# A nanobody against an actinomycete NUDIX protein

The target is a NUDIX domain-containing protein from Actinomycetes.

Target sequence: MSALQQESCDGDGWAFCAQGHRHWGVFGASGLLVRHRDENAVERILLQHRAAWSHYGGTWGVPGGARRPAETAEQAARREAAEESDLDTTSLPVTGEFVDDHGGWSYTTVVVRAHLAVPVAARGGESVELRWVRADRLHELELHPGFAASWPHLRDRG

Starting nanobody (VHH): QVQLVESGGGLVQAGGSLRLSCAASGSISGLIGMGWYRQAPGKQRELVAVIISDGSIYYADSVEGRSTISSDNAKNTVYLQLSSLKPEDTAVYYCNAGQRSPVRRSDYRDYWGQGTQVTVSS

In silico complex, binder last:
Amino acid sequence: MSALQQESCDGDGWAFCAQGHRHWGVFGASGLLVRHRDENAVERILLQHRAAWSHYGGTWGVPGGARRPAETAEQAARREAAEESDLDTTSLPVTGEFVDDHGGWSYTTVVVRAHLAVPVAARGGESVELRWVRADRLHELELHPGFAASWPHLRDRG
Amino acid sequence: QVQLVESGGGLVQAGGSLRLSCAASGSISGLIGMGWYRQAPGKQRELVAVIISDGSIYYADSVEGRSTISSDNAKNTVYLQLSSLKPEDTAVYYCNAGQRSPVRRSDYRDYWGQGTQVTVSS
Repeated sequence: MSALQQESCDGDGWAFCAQGHRHWGVFGASGLLVRHRDENAVERILLQHRAAWSHYGGTWGVPGGARRPAETAEQAARREAAEESDLDTTSLPVTGEFVDDHGGWSYTTVVVRAHLAVPVAARGGESVELRWVRADRLHELELHPGFAASWPHLRDRG
Repeated sequence: QVQLVESGGGLVQAGGSLRLSCAASGSISGLIGMGWYRQAPGKQRELVAVIISDGSIYYADSVEGRSTISSDNAKNTVYLQLSSLKPEDTAVYYCNAGQRSPVRRSDYRDYWGQGTQVTVSS
């Protein structure tokens, strides 16, 4: 029976939190925050520029999406980043995480650290580009609302 | 592209009822759900009710018990029945639809109608 109904089990779909807001991901969502610190101690994070036609199009955030059944937050974050870009997510050590809990739905940002800030190309059309952005210059970008709300809690993690 | 056309707005006395309709047309395959938002003067747009393609329904607390959302799938139309209307229900009501991308499963597009005015007089 379940093979004939697999679309209902993939975690995609609208969920409604205790605050009456609509979110994407019936099992919650996760994203991957990739950090790099250069030789001058300048922190950069990898952000994607969302396509204009997507939900919150034109904003900048981390690659991410709905968790699948039985995925950990880390597994979902790495899978989504690998689907949306040519980033090699398998060698990036986890250095932290933050759960943005809305009541009945949550977004987990998993923090990883990259040794080098090599250019990362977008895949699949959901993103215009990915860019290494100085952490102290984020105010210059229009940020995805969820990422903007999480960033004060992520700034010092990892 | 999905196009949404609302109708059924107007002026109604407090305690009255009104039925809003939203007809969807265009490339309507892959709809996740359809629903209604409203925006009163000087306020943020707020969710009213949503019907999802699997038949589940969500109502905002402010209208629960006073509204019913339903669909006529043959006409690709969603209805919002509002009853026991209050002056604070006065707003522009917007139809919304979400459509899953045929290219990427992990995202969707939102479509909005132009809105229909509901005015509740005391």

The site combines the target's strand residues W14, F16, R22 and W24 with loops bearing D12, W53, H55 and E126, setting aromatic surfaces among charged groups. Numbering is sequential along each chain and follows no antibody scheme.

Every structure and effect on binding described here comes from computational prediction, not measurement. Each round makes several replacements in the baseline, the best design so far.

## 1. N96K and R105Y

With N96K and R105Y in CDR3, predicted binding is much weaker. Binder N96 hydrogen-bonds to target R22, while binder R105 only grazes target D12 and W24. Lysine would bring a positive charge near the target's arginine, but the variant cannot be placed reliably, so repulsion is only an inference.

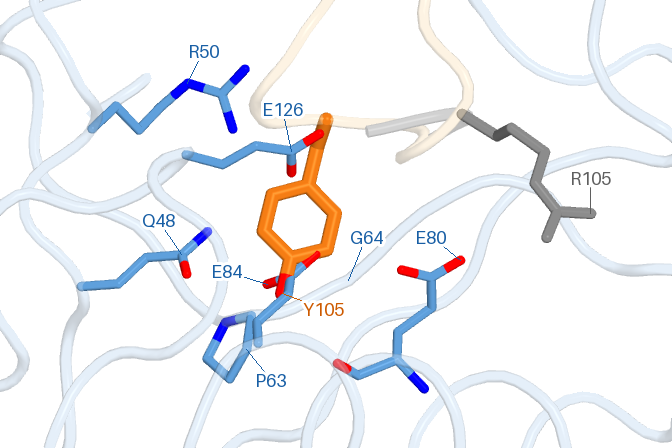
R105Y, overlaid on the baseline pose near target R50, E84 and E126, with the old side chain gray, the new one orange and target residues blue. Each close-up shows one of several predicted models, with close polar atoms joined by dashes; the text goes by what most predictions agree on, which may be fewer bonds.

## 2. I32L, Y58F and Y108V

The replacements I32L, Y58F and Y108V, one in each CDR, have a strongly negative predicted effect. In the baseline, I32 rests against target W14 and W24, and Y58 against target F16. Binder Y108 contacts both tryptophans and target H55, and hydrogen-bonds to target R22. The new side chains are all hydrophobic, yet no dependable pose emerges, suggesting that hydrophobicity alone is insufficient.

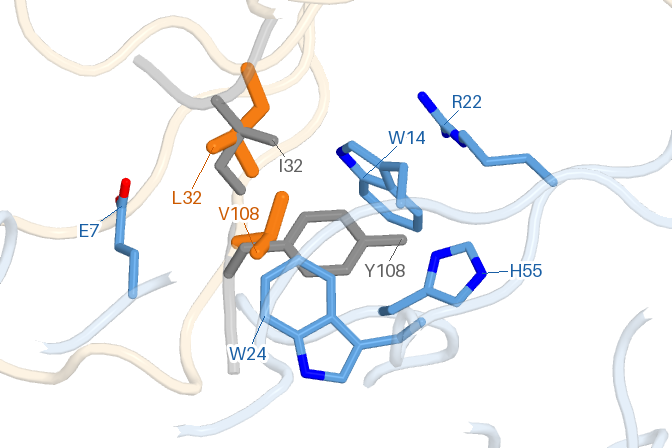
Y108V and I32L beside target W14, R22, W24 and H55.

## 3. I32Y, R104Y and D110R

Predicted binding is greatly reduced by I32Y, R104Y and D110R. The baseline's CDR3 forms salt bridges from R104 to target E84 and from D110 to target R22. Neither new residue can make the same bridge, and tyrosine may crowd the tryptophans beside binder position 32. With the new pose uncertain, these causes cannot be separated.

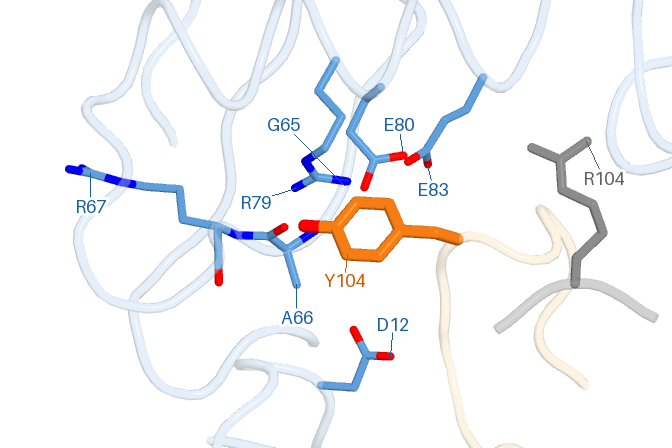
R104Y, overlaid on the baseline pose near target R67, E80 and E83.

## 4. S106F and D107N

S106F and D107N in CDR3 leave predicted binding essentially unchanged, and the baseline stays. Binder position 106 loses its backbone hydrogen bond to target W24, and the phenylalanine finds no lasting partner. Binder N107 gives up the salt bridge to target R50 and only brushes target S54, H55 and E126. Removing a negative charge near E126 may offset these losses.

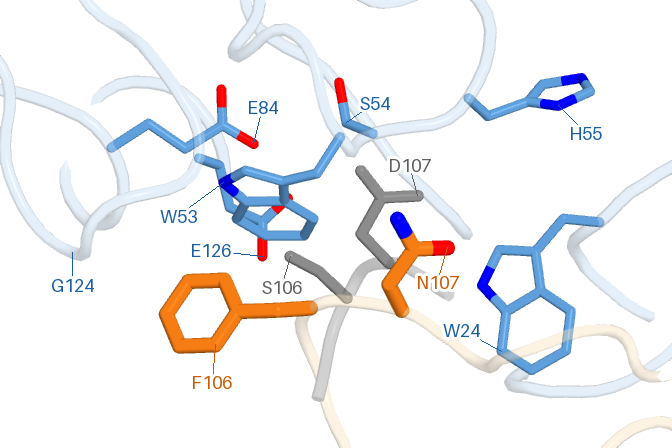
S106F and D107N with target W24, S54, H55 and E126.

## 5. R105S, Y108I and D110N

Combining R105S, Y108I and D110N in CDR3 makes predicted binding far weaker. Binder R105 has only marginal contacts, but Y108 and D110 both engage target R22. Isoleucine lacks the hydroxyl and asparagine the charge, so a looser hold on this arginine may explain why no convincing complex is found.

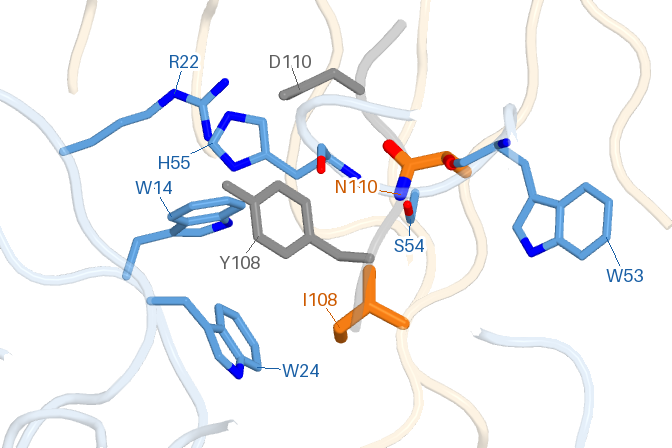
Y108I and D110N near target W14, R22, W24 and H55.

## 6. I32L, I52L and D54N

For I32L in CDR1 with I52L and D54N in CDR2, the predicted effect is strongly negative. Both binder isoleucines lie against target W14, with I32 also reaching target W24 and I52 target F16. Binder D54 has no stable contact. Leucine branches differently from isoleucine and may fit these rings poorly, although the variant's placement is too uncertain to show it.

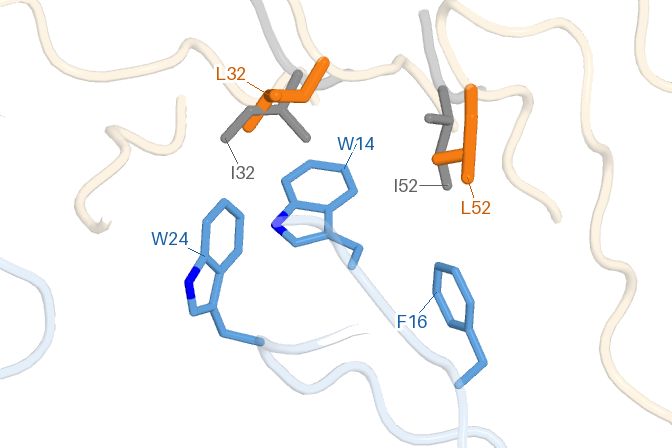
I32L and I52L beside target W14, F16 and W24.

## 7. I32M, G33Q and Y108W

I32M and G33Q in CDR1, together with Y108W, sharply reduce predicted binding. All three original residues border target W14, the glycine only lightly. Longer or bulkier side chains may overfill this shared space, but there is no trustworthy pose to confirm a clash.

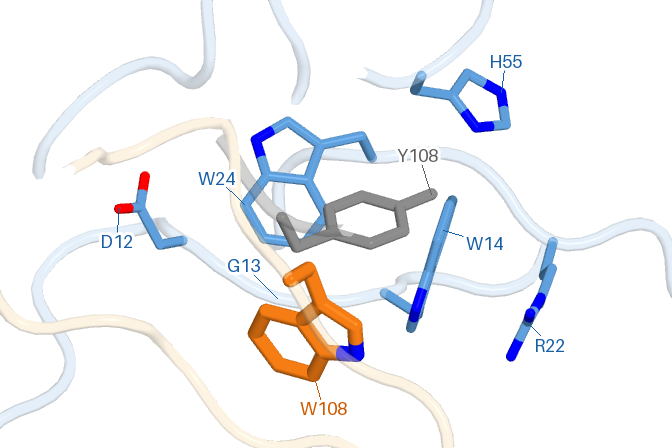
Y108W among target W14, R22, W24 and H55.

## 8. G33F, V50Y and R104H

Predicted binding is far weaker with G33F, V50Y and R104H. Binder V50, in CDR2, sits against target W14 and F16, and binder G33 also lies near W14, so the new rings may lack room. Histidine is also unlikely to preserve the salt bridge to target E84. The variant's own contacts are unresolved.

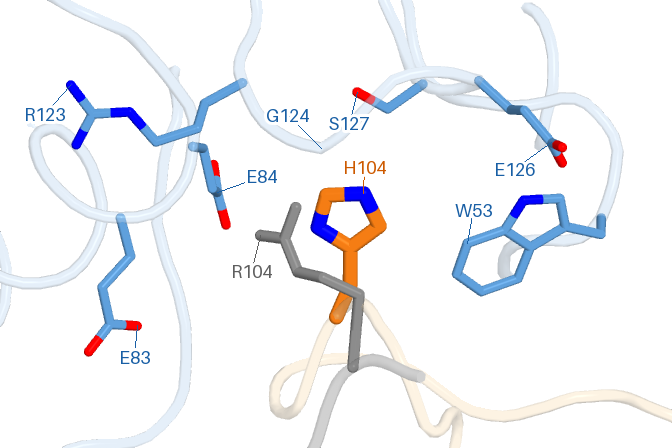
R104H near target W53, E84 and E126.

## 9. D107Y, Y108L and D110K

The CDR3 replacements D107Y, Y108L and D110K have a large negative predicted effect. They remove the acidic partners of target R50 and R22, along with the ring that meets target W14 and W24. No reliable pose results, and repulsion between the new lysine and R22 is one plausible contributor.

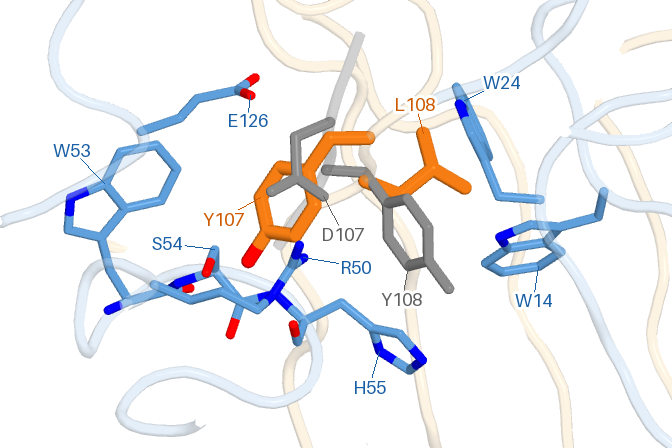
D107Y and Y108L, overlaid on the baseline pose near target W14, W24, R50 and H55.

## 10. Y58W, R104G and R109Y

With Y58W in CDR2 and R104G and R109Y in CDR3, predicted binding is improved, and this variant becomes the baseline. The larger ring of binder W58 keeps contact with target F16 and extends to target G20. Binder Y109 lies against target W53, as the arginine did, while G104 gives up the salt bridge to target E84.

Neighbouring contacts also change. The backbone hydrogen bond of binder S106 moves from target W24 to E126, binder D107 bonds to the backbone of target H55, and framework Y37 loses its bond to target R22. The gain may reflect broader aromatic contact, a more flexible CDR3, or both.

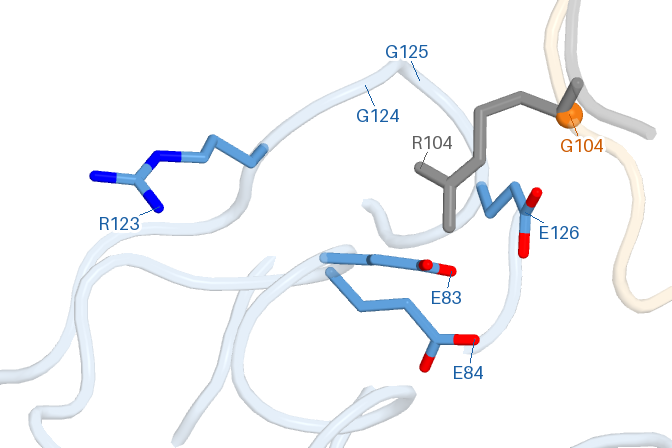
R104G with target E84, G124 and E126.

## 11. I52Q and D107E

I52Q and D107E make predicted binding stronger, and both are carried forward. Binder Q52 leaves target F16 but stays against target W14 and adds a hydrogen bond to its backbone, which isoleucine's side chain cannot do. The longer E107 keeps the salt bridge to target R50 while its packing shifts from target S54 and H55 to W53 and S54. Either change could account for the gain.

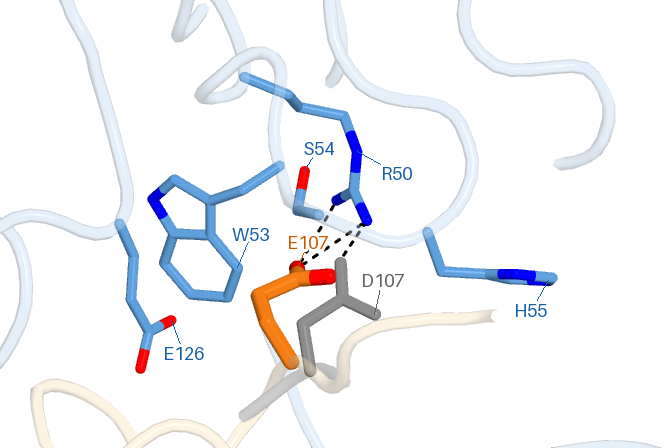
D107E beside target R50, W53, S54 and H55.

## 12. L31V, G33E and V50H

Predicted binding is greatly reduced when L31V and G33E in CDR1 accompany V50H. Binder L31 only skims target M1, whereas G33 and V50 adjoin target W14. Placing a charge and a polar ring against this aromatic surface may be costly, though the variant yields no credible pose to inspect.

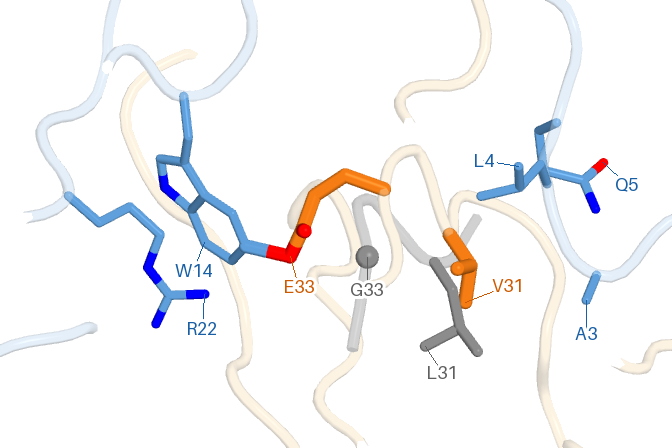
L31V and G33E near target L4, Q5 and W14.

## 13. S29Y, S101L and D110L

The predicted effect of S29Y in CDR1 with S101L and D110L in CDR3 is strongly negative. Binder S29 has no consistent partner, S101 touches target W53, and D110 pairs with target R22. The new arrangement is uncertain, but leucine cannot form that salt bridge, making its loss a likely factor.

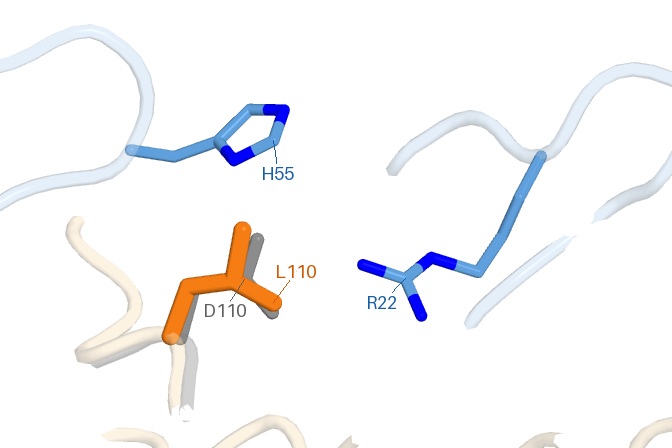
D110L, overlaid on the baseline pose beside target R22 and H55.

## 14. G104N, Y109D and D110N

G104N, Y109D and D110N give weaker predicted binding. The pose shifts: binder N104 moves against target E126, D109 retains little contact with target W53, and N110 offers target R22 a hydrogen bond in place of a salt bridge. Binder R105 also loses backbone bonds to target W24 and E126, and E107 leaves target W53. The result fits a preference for an acid at binder position 110, without isolating it.

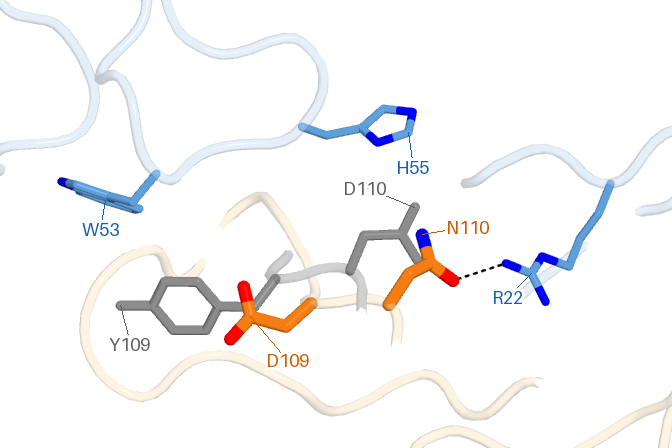
D110N and Y109D with target R22, W53 and H55.

## 15. G98N and V103T

After G98N and V103T in CDR3, predicted binding is much weaker. Binder G98 lies at the edge of target W14, and V103 leans on target W53. Asparagine may crowd or reshape the loop, while threonine puts a hydroxyl into a nonpolar contact. Without a dependable pose, both explanations remain tentative.

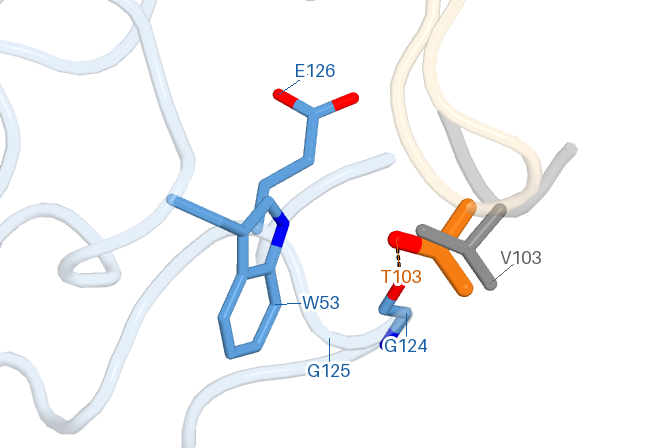
V103T near target W53, G124 and E126.

## 16. N96V, Y108P and Y109R

N96V, Y108P and Y109R in CDR3 have a positive predicted effect and are kept. Binder positions 96 and 108 lose their hydrogen bonds to target R22, the proline keeps contact with target W24 but not W14, and the restored R109 only grazes target W53. Binder E107 trades its salt bridge to target R50 for contact with target W24 and H55, including a hydrogen bond to the histidine. Bonds from binder R105 to target W24 and from S106 to target E84 disappear.

The contacts alone do not explain the gain. Proline may stabilize a favorable loop shape, which the other replacements tried at position 108 might not.

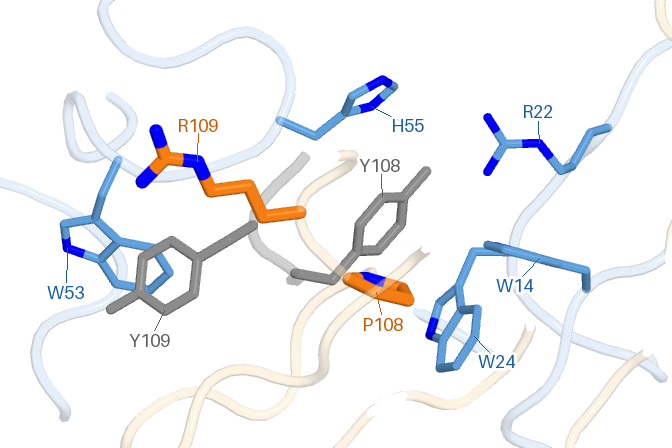
Y108P and Y109R among target W14, R22, W24 and W53.

## The final design

The round 16 variant is the best overall, with predicted binding far stronger than at the start and a confidently modelled interface. It carries I52Q, Y58W, N96V, R104G, D107E and Y108P.

Final sequence: QVQLVESGGGLVQAGGSLRLSCAASGSISGLIGMGWYRQAPGKQRELVAVIQSDGSIWYADSVEGRSTISSDNAKNTVYLQLSSLKPEDTAVYYCVAGQRSPVGRSEPRDYWGQGTQVTVSS

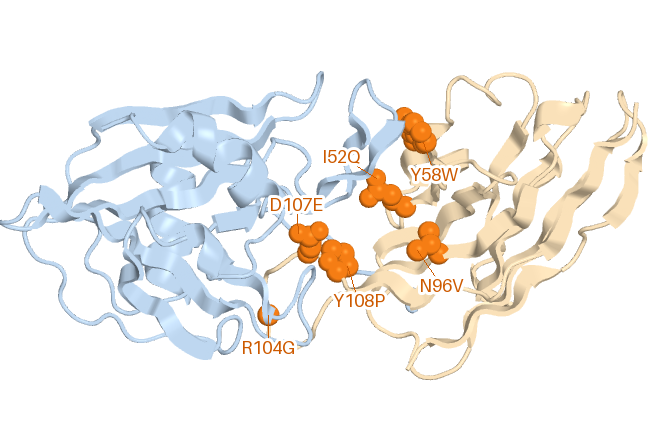
The final complex, with the target pale blue, the binder pale orange and side chains that differ from the start as orange spheres.

## What this target wants

The predictions favor close-fitting nonpolar cover for target W14, F16 and W24, supplied by binder I32, L47, V50, W58 and P108, with Q52 adding a hydrogen bond to the target backbone. At the edge, binder I28, L31 and S53 meet the target's A3 to Q5 segment.

Around this core they favor complementary polar groups: binder D110 and Y37 for target R22, binder R100 for target D12, and binder E107 for target H55. CDR3 shape also appears to matter, since the loop containing G104 and P108 presents the backbone of R105 and S106 to target E126. Salt bridges to target E84 and R50 are dispensable in this setting.

The predictions argue against replacing binder I32, enlarging G33 or V50, removing the charge of D110, or combining G98N with V103T. Every variant with such a change has weaker predicted binding, although no replacement is tested alone.